# Reshaping a minibinder against the endoribonuclease YbeY

The starting design was a helical minibinder of 93 residues, lying against a loop-rich face of the endoribonuclease YbeY from Trueperaceae.

The target sequence: MRVEVIDETDRFRHPEVLERALSRLGRELGAGERDVTIVLVDDETIAARNLADRDVEGPTDVLAYPLHEPDDVGLPIVPTLGDILISLDTAERQAPDHGLDTRQEVLVLAAHGLTHLLGHDHPDPESWSAFETAQARVLELTAEDDHG

The starting binder: SDKEVRRLIKKYKEQALELLNTMDNYSEAEALRKANAILEKVRDLHAKAPKKFKKKIQKLVRVVKLIMFLIENPGSEIEQQLRDWITAAIAAD

Predicted structure:
Amino acid sequence: MRVEVIDETDRFRHPEVLERALSRLGRELGAGERDVTIVLVDDETIAARNLADRDVEGPTDVLAYPLHEPDDVGLPIVPTLGDILISLDTAERQAPDHGLDTRQEVLVLAAHGLTHLLGHDHPDPESWSAFETAQARVLELTAEDDHG
Amino acid sequence: SDKEVRRLIKKYKEQALELLNTMDNYSEAEALRKANAILEKVRDLHAKAPKKFKKKIQKLVRVVKLIMFLIENPGSEIEQQLRDWITAAIAAD
Repeated sequence: MRVEVIDETDRFRHPEVLERALSRLGRELGAGERDVTIVLVDDETIAARNLADRDVEGPTDVLAYPLHEPDDVGLPIVPTLGDILISLDTAERQAPDHGLDTRQEVLVLAAHGLTHLLGHDHPDPESWSAFETAQARVLELTAEDDHG
Repeated sequence: SDKEVRRLIKKYKEQALELLNTMDNYSEAEALRKANAILEKVRDLHAKAPKKFKKKIQKLVRVVKLIMFLIENPGSEIEQQLRDWITAAIAAD
């Protein structure tokens, strides 16, 4: 899978680690010929999007924006899945609570967003298992790269 | 106001359609700059607009991103189907 990371905060180091891990996860999930964009933003930016899109005040950790919607009759499928917006500020705050560093938290949030873009957005046991499996897998893939 | 939001939606739909019809006259980089300029304006409108416009404006965000796909992938097998869909989406209320 092709992964592009756009860091609007200029604070995220080594985006190639995120790109490699998520690219491998996407191939394992059957999306090897698809592409996705990850946009790293601050709390102010994602809070504006959260309010606009979900009518919820305040920041959130991740928002996913699919390029195809279910009611798009006659829209041909393009390789682009969509965008995943992640607040780096929120990831930095949340990471310690999860026993992760910031990079690992961003990876987990990106895997979560990817699972949404692949159509696992129903709150049933099968959908929750897909989210958990993707999150665990992306951390494994990163650990494999790090100790090489 | 509602009237101003509707005016801006119409304006940005017209700009997106114009770009779709003229993008072959620009380099890829120039066409993408124009598409990104429209996208920024549509996203800003999305953030400021009342809830009742949110789905319509988000669809326009997706329309501009599909135009960017066409700019990046000249001669795509699905190009005419995408152009037809985008044109219909812009024309819809």

All structures and changes in binding described here came from computation, and none was measured.

The binder's third and fourth helices met a long target loop, which offered hydrophobic residues (L67, L75, P76, V78, P79) beside acidic ones (E69, D72). The binder's second helix lay near target R49, D53 and D83. Each variant was made from the best design so far, called the template.

## F69Y/I78A

Binder F69 rested on target V78 and P79, and binder I78 on target P76 and V78. Swapping both was predicted to be helpful, and this variant became the template. Y69 kept the ring's partners, while A78 retained only P76. A smaller residue may have let the helices settle differently, though neither swap was tested alone.

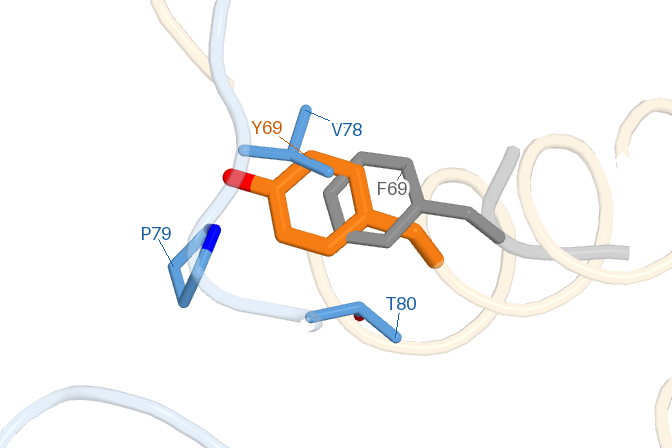
F69Y, with the old side chain in gray, the new one in orange, and target V78, P79 and T80 in blue. Only one of the repeated predictions is pictured each time, with dashes for its possible hydrogen bonds; the discussion ignores those that don't recur across predictions.

## H46Y/Y69F

Binder H46, in helix 2, hydrogen-bonded to target R49, while Y69 lay against target V78 and P79. By the model, this variant was less likely to bind, so the template stayed. Y46 touched target A52 and D53 instead of R49, and F69 kept the same neighbours. Either the bulkier ring at 46 or the missing hydroxyl at 69 could have been responsible.

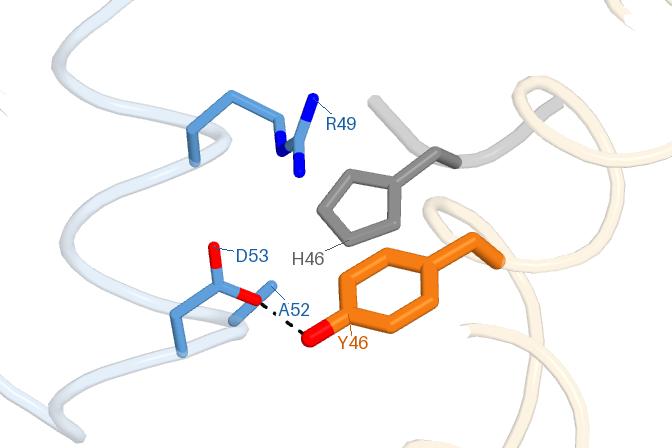
H46Y beside target R49, A52 and D53.

## R62I/W85F

Binder R62, in helix 3, formed a salt bridge with target D72, hydrogen-bonded to the L67 backbone and touched E69. Binder W85, in helix 4, covered target D72, G74 and L75 and bonded to the V73 backbone. Replacing them was predicted to be very harmful, and both were kept. The model could not place this variant reliably. Neither new side chain could donate a hydrogen bond, a plausible cause.

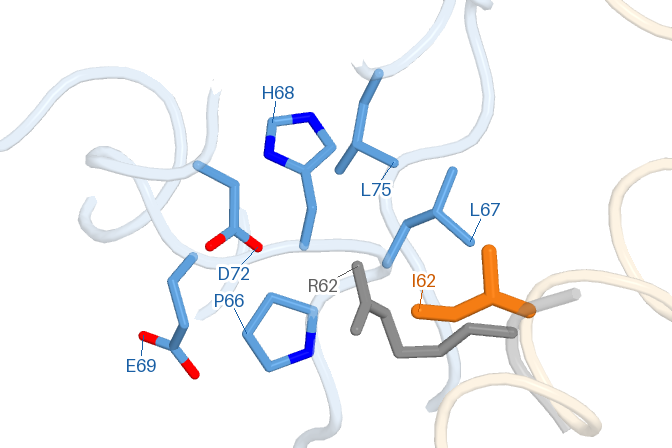
R62I with target L67, E69, D72 and L75.

## R43H/R62Q

These swaps replaced two binder arginines, R43 paired with target D83 and R62 with target D72. The variant was less likely to bind, by the model, and was dropped. H43 leaned on target R49, and Q62 hydrogen-bonded to target D72 and the L67 backbone. Both salt bridges were gone, suggesting that neutral contacts were an incomplete substitute at one or both sites.

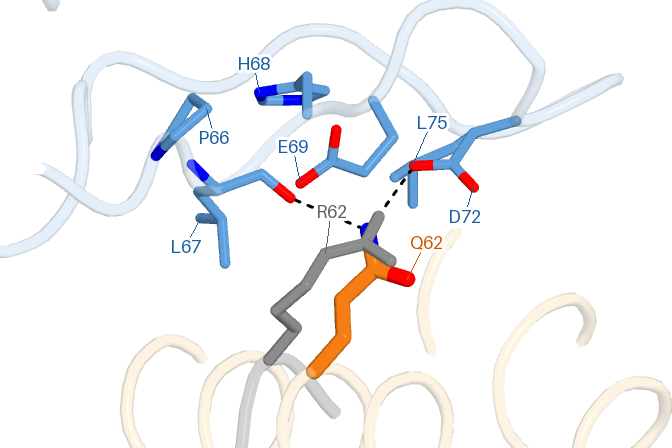
R62Q near target L67, E69 and D72.

## N36D/E72K

Binder N36, in helix 2, had no lasting partner on the target, whereas binder E72, in helix 3, formed a salt bridge with target R2. The pair of swaps was predicted to be harmful and was set aside. Neither new residue held a contact. Reversing the charge opposite an arginine probably contributed, although contacts elsewhere also disappeared.

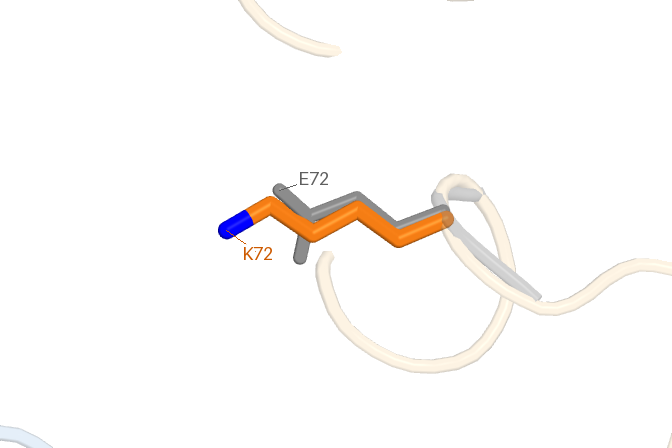
E72K, with the old binder laid onto the new pose and no target residue near enough to draw.

## L66I/L70F

In helix 3, binder L66 sat against target L67 and L75, while binder L70 made no consistent contact. By the model, this variant was more likely to bind, and it became the template. The pose shifted: I66 touched target L67, and F70 reached target P76 and V78. The larger ring may have covered hydrophobic surface that leucine missed, though the branched isoleucine could also have mattered.

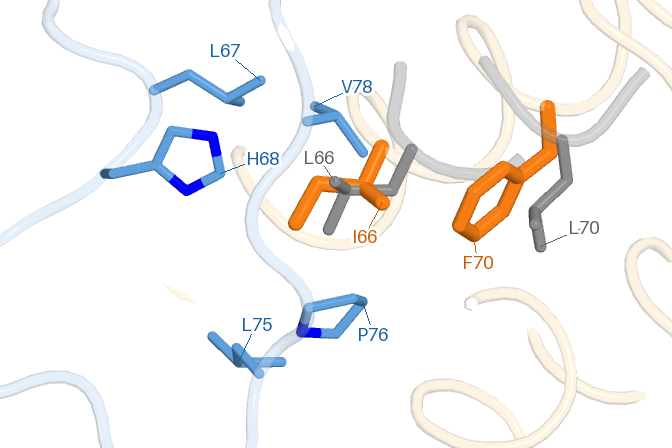
L66I/L70F among target L67, L75, P76 and V78.

## E72Q/Q81K

Binder E72 now sat near another acid, target E4, and binder Q81, in helix 4, touched target P76 and hydrogen-bonded to the G74 backbone. These swaps were predicted to be harmless but brought no gain, so the template stood. Q72 only grazed target E4, while K81 lay along G74 and P76 without the hydrogen bond. Small gains and losses may have cancelled.

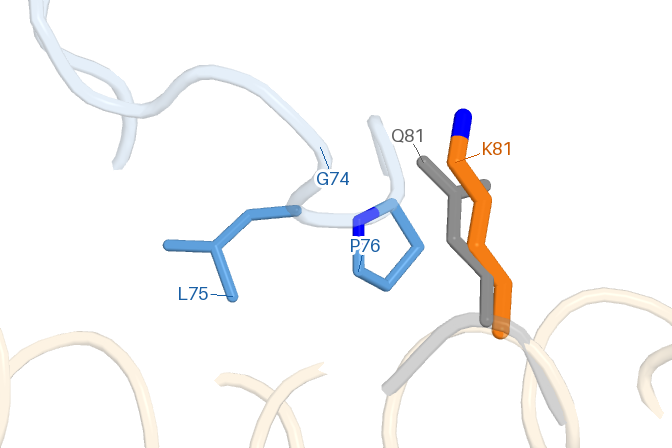
Q81K alongside target G74, L75 and P76.

## R43M/K59R

Binder R43 paired with target D83 but also pressed against the like-charged target R49. Binder K59, in helix 3, touched target L75. Together the swaps were predicted to be helpful, giving a new template. M43 kept the R49 contact without the charge, and R59 formed a salt bridge with target D72. Relieved repulsion, the new pairing, or both apparently outweighed losing the bridge to D83.

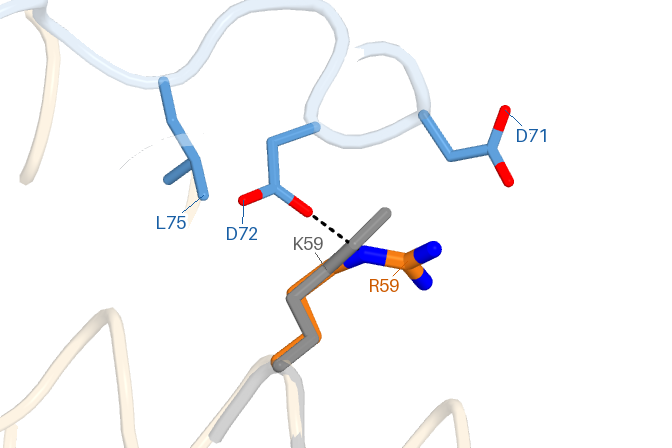
K59R with target D71, D72 and L75.

## K65E/Q81R

Binder K65, in helix 3, lay across target L67 and paired with target D83, while Q81 still held target G74 and P76. The model made this variant less likely to bind, and it was discarded. E65 kept the L67 contact but brought negative charge beside D83, and R81 merely brushed P76. Repulsion was a likely cost, perhaps compounded by the lost backbone hydrogen bond.

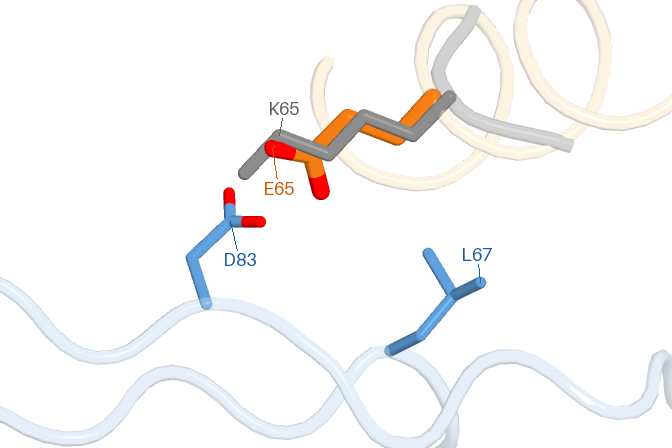
K65E next to target L67 and D83.

## R62L/Y69I

Binder R62 touched target L67 and E69 and paired with D72, and binder Y69 covered target V78 and P79. This variant was far less likely to bind, by the model, leaving the template unchanged. L62 contacted target L67, D72 and L75, and I69 met target V78 and T80. Nonpolar contact seemingly could not replace the salt bridge, though removing the aromatic ring may have added to the loss.

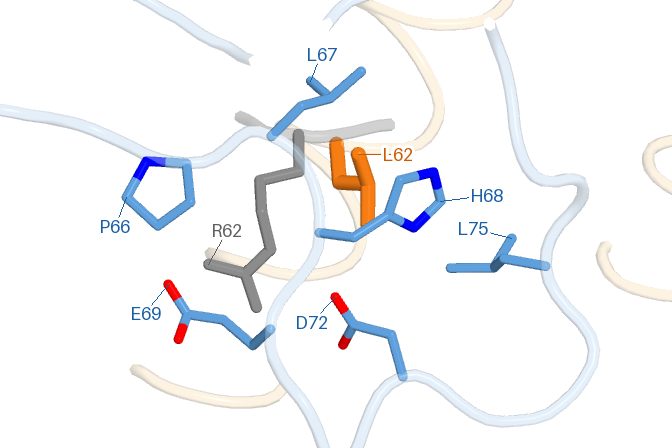
R62L amid target L67, E69, D72 and L75.

## I66L/L82Y

Binder I66 nestled against target L67 and V78, and binder L82, in helix 4, against target P76. The swaps were predicted to be severely harmful and were not kept. No dependable pose emerged, so contacts could not explain the result. Since earlier templates had tolerated leucine at 66, crowding by Y82 was a reasonable suspicion, but L66 might also have fitted poorly beside binder F70.

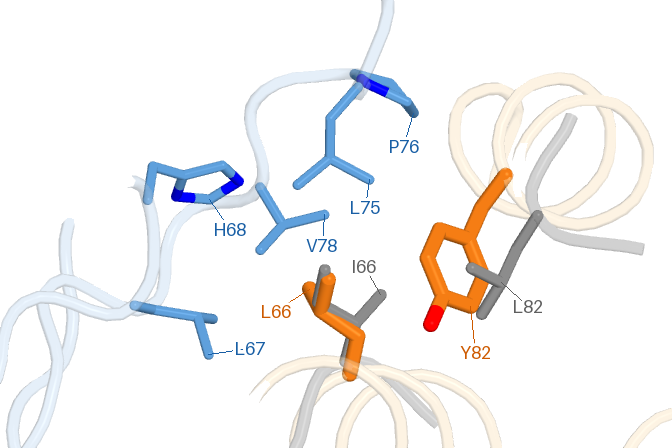
I66L/L82Y with target L67, L75, P76 and V78.

## R59Y/R62V

Binder R59 and R62 both formed salt bridges with target D72. With these two replaced, the design was much less likely to bind, by the model, and the arginines stayed. Y59 rested against target D72, and V62 against L67 and L75. The acid had lost both positive partners, which probably accounted for much of the drop.

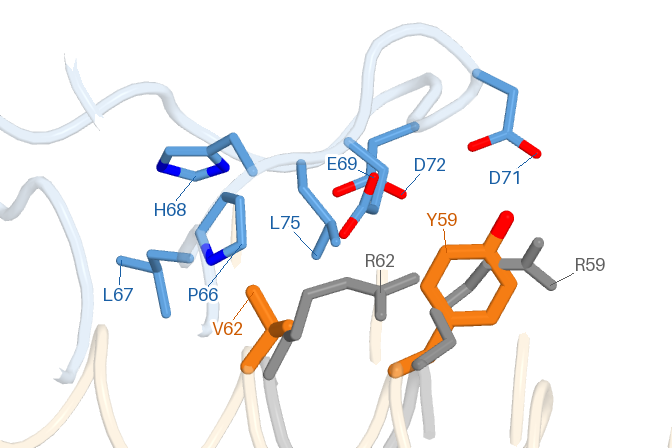
R59Y/R62V facing target L67, E69, D71, D72 and L75.

## K51Y/A78P

Binder K51 made only glancing contact with target D55, and binder A78 touched target P76. This combination was predicted to be harmful, so the template remained. Y51 found no regular partner, while P78 still met P76. The contacts explained little here, though proline, lacking a backbone NH, may have disturbed helix 4.

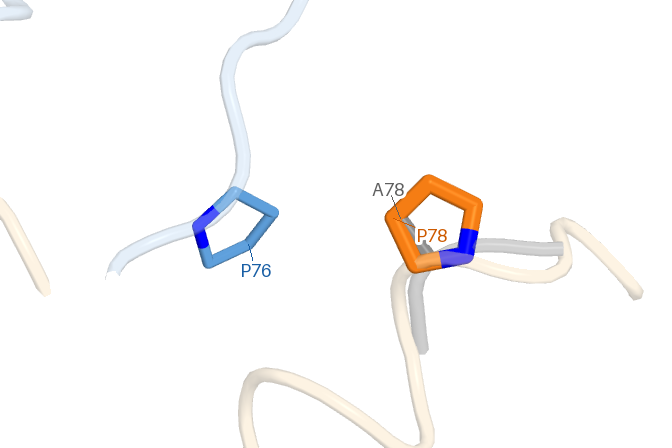
A78P beside target P76.

## H46L/D93A

Binder H46 lay against target A52 and D53, and binder D93, at the chain's end, had no persistent contact. The swaps were predicted to be harmless, with no advantage, and were not adopted. L46 only skimmed those target residues, and A93 remained unengaged. New hydrogen bonds from binder K54 and Q58 to the backbone of target A52 and D53 may have compensated.

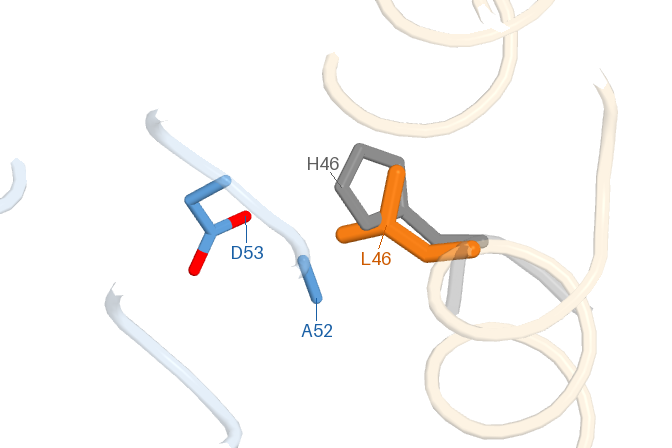
H46L near target A52 and D53.

## K65I/N73E

Binder K65 touched target L67 and paired with D83, whereas binder N73, in a loop, had no stable partner. By the model, the variant was less likely to bind, and it was left behind. I65 kept only the L67 contact, and E73 gained a salt bridge with target R2. As with K65E, the result suggested that a positive charge near target D83 mattered.

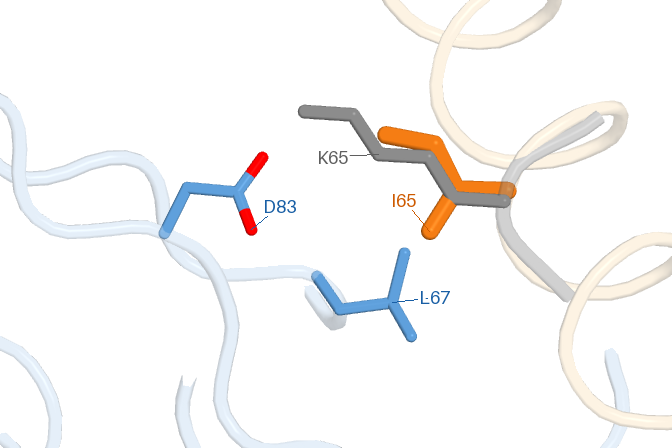
K65I with target L67 and D83.

## I66V/Y69F

Binder I66 contacted target L67 and V78, and binder Y69 contacted target V78 and P79. Trimming both was predicted to be harmful, and the template held. V66 no longer reached V78, while F69 kept tyrosine's partners. The shorter valine may have left a gap, and any contribution from the hydroxyl was not evident in the contacts.

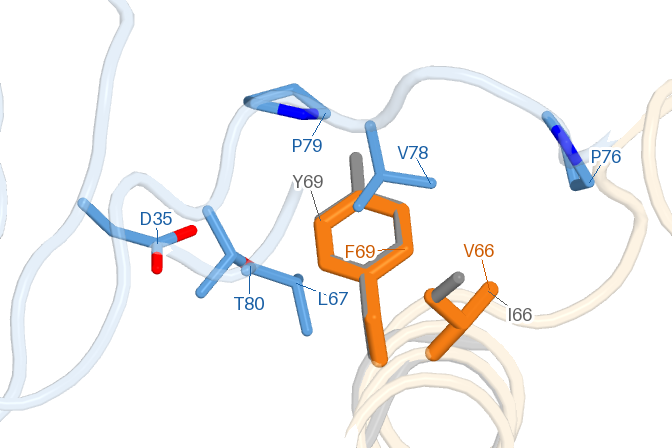
I66V/Y69F among target L67, P76, V78 and P79.

## The final design and what the target favored

The best design was the template established by R43M/K59R, carrying R43M/K59R/L66I/F69Y/L70F/I78A in all. By the model, it was far more likely to bind than the start, and its interface was predicted with confidence.

The final sequence: SDKEVRRLIKKYKEQALELLNTMDNYSEAEALRKANAILEKVMDLHAKAPKKFKKKIQRLVRVVKIIMYFIENPGSEAEQQLRDWITAAIAAD

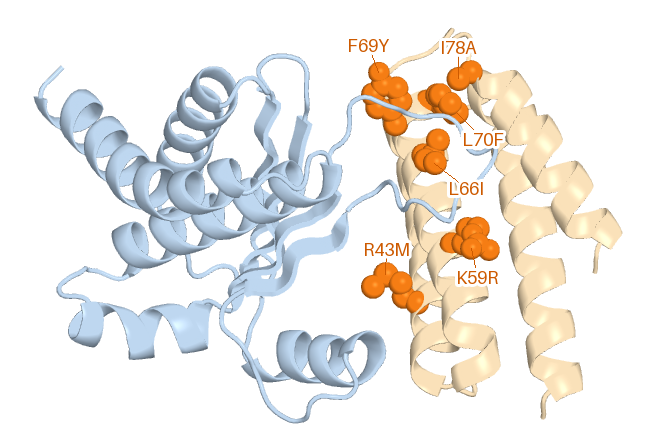
The whole final complex, with the target pale blue, the binder pale orange, and side chains that differ from the start as orange spheres.

Because the swaps came in pairs, each position's preference remained an inference. The predictions favored positive charges along binder helix 3: R59 and R62 toward target D72, and K65 toward target D83. At binder position 43, beside target R49, they favored a design with neutral methionine.

Over the target's hydrophobic loop, they favored a close fit from binder I66 and the aromatic Y69 and F70. Helix 4 completed that cover, with a small A78 and an aliphatic L82 on target P76, and W85 hydrogen-bonding to the target's V73 backbone. Binder positions 46, 72 and 81 tolerated some change.

The predictions argued against an acidic or nonpolar residue at binder position 65 and, more tentatively, against shortening 66, enlarging 82 or placing proline at 78. Their most consistent warning concerned binder R62: every variant that replaced it fared worse, and those with a hydrophobic residue there fared far worse.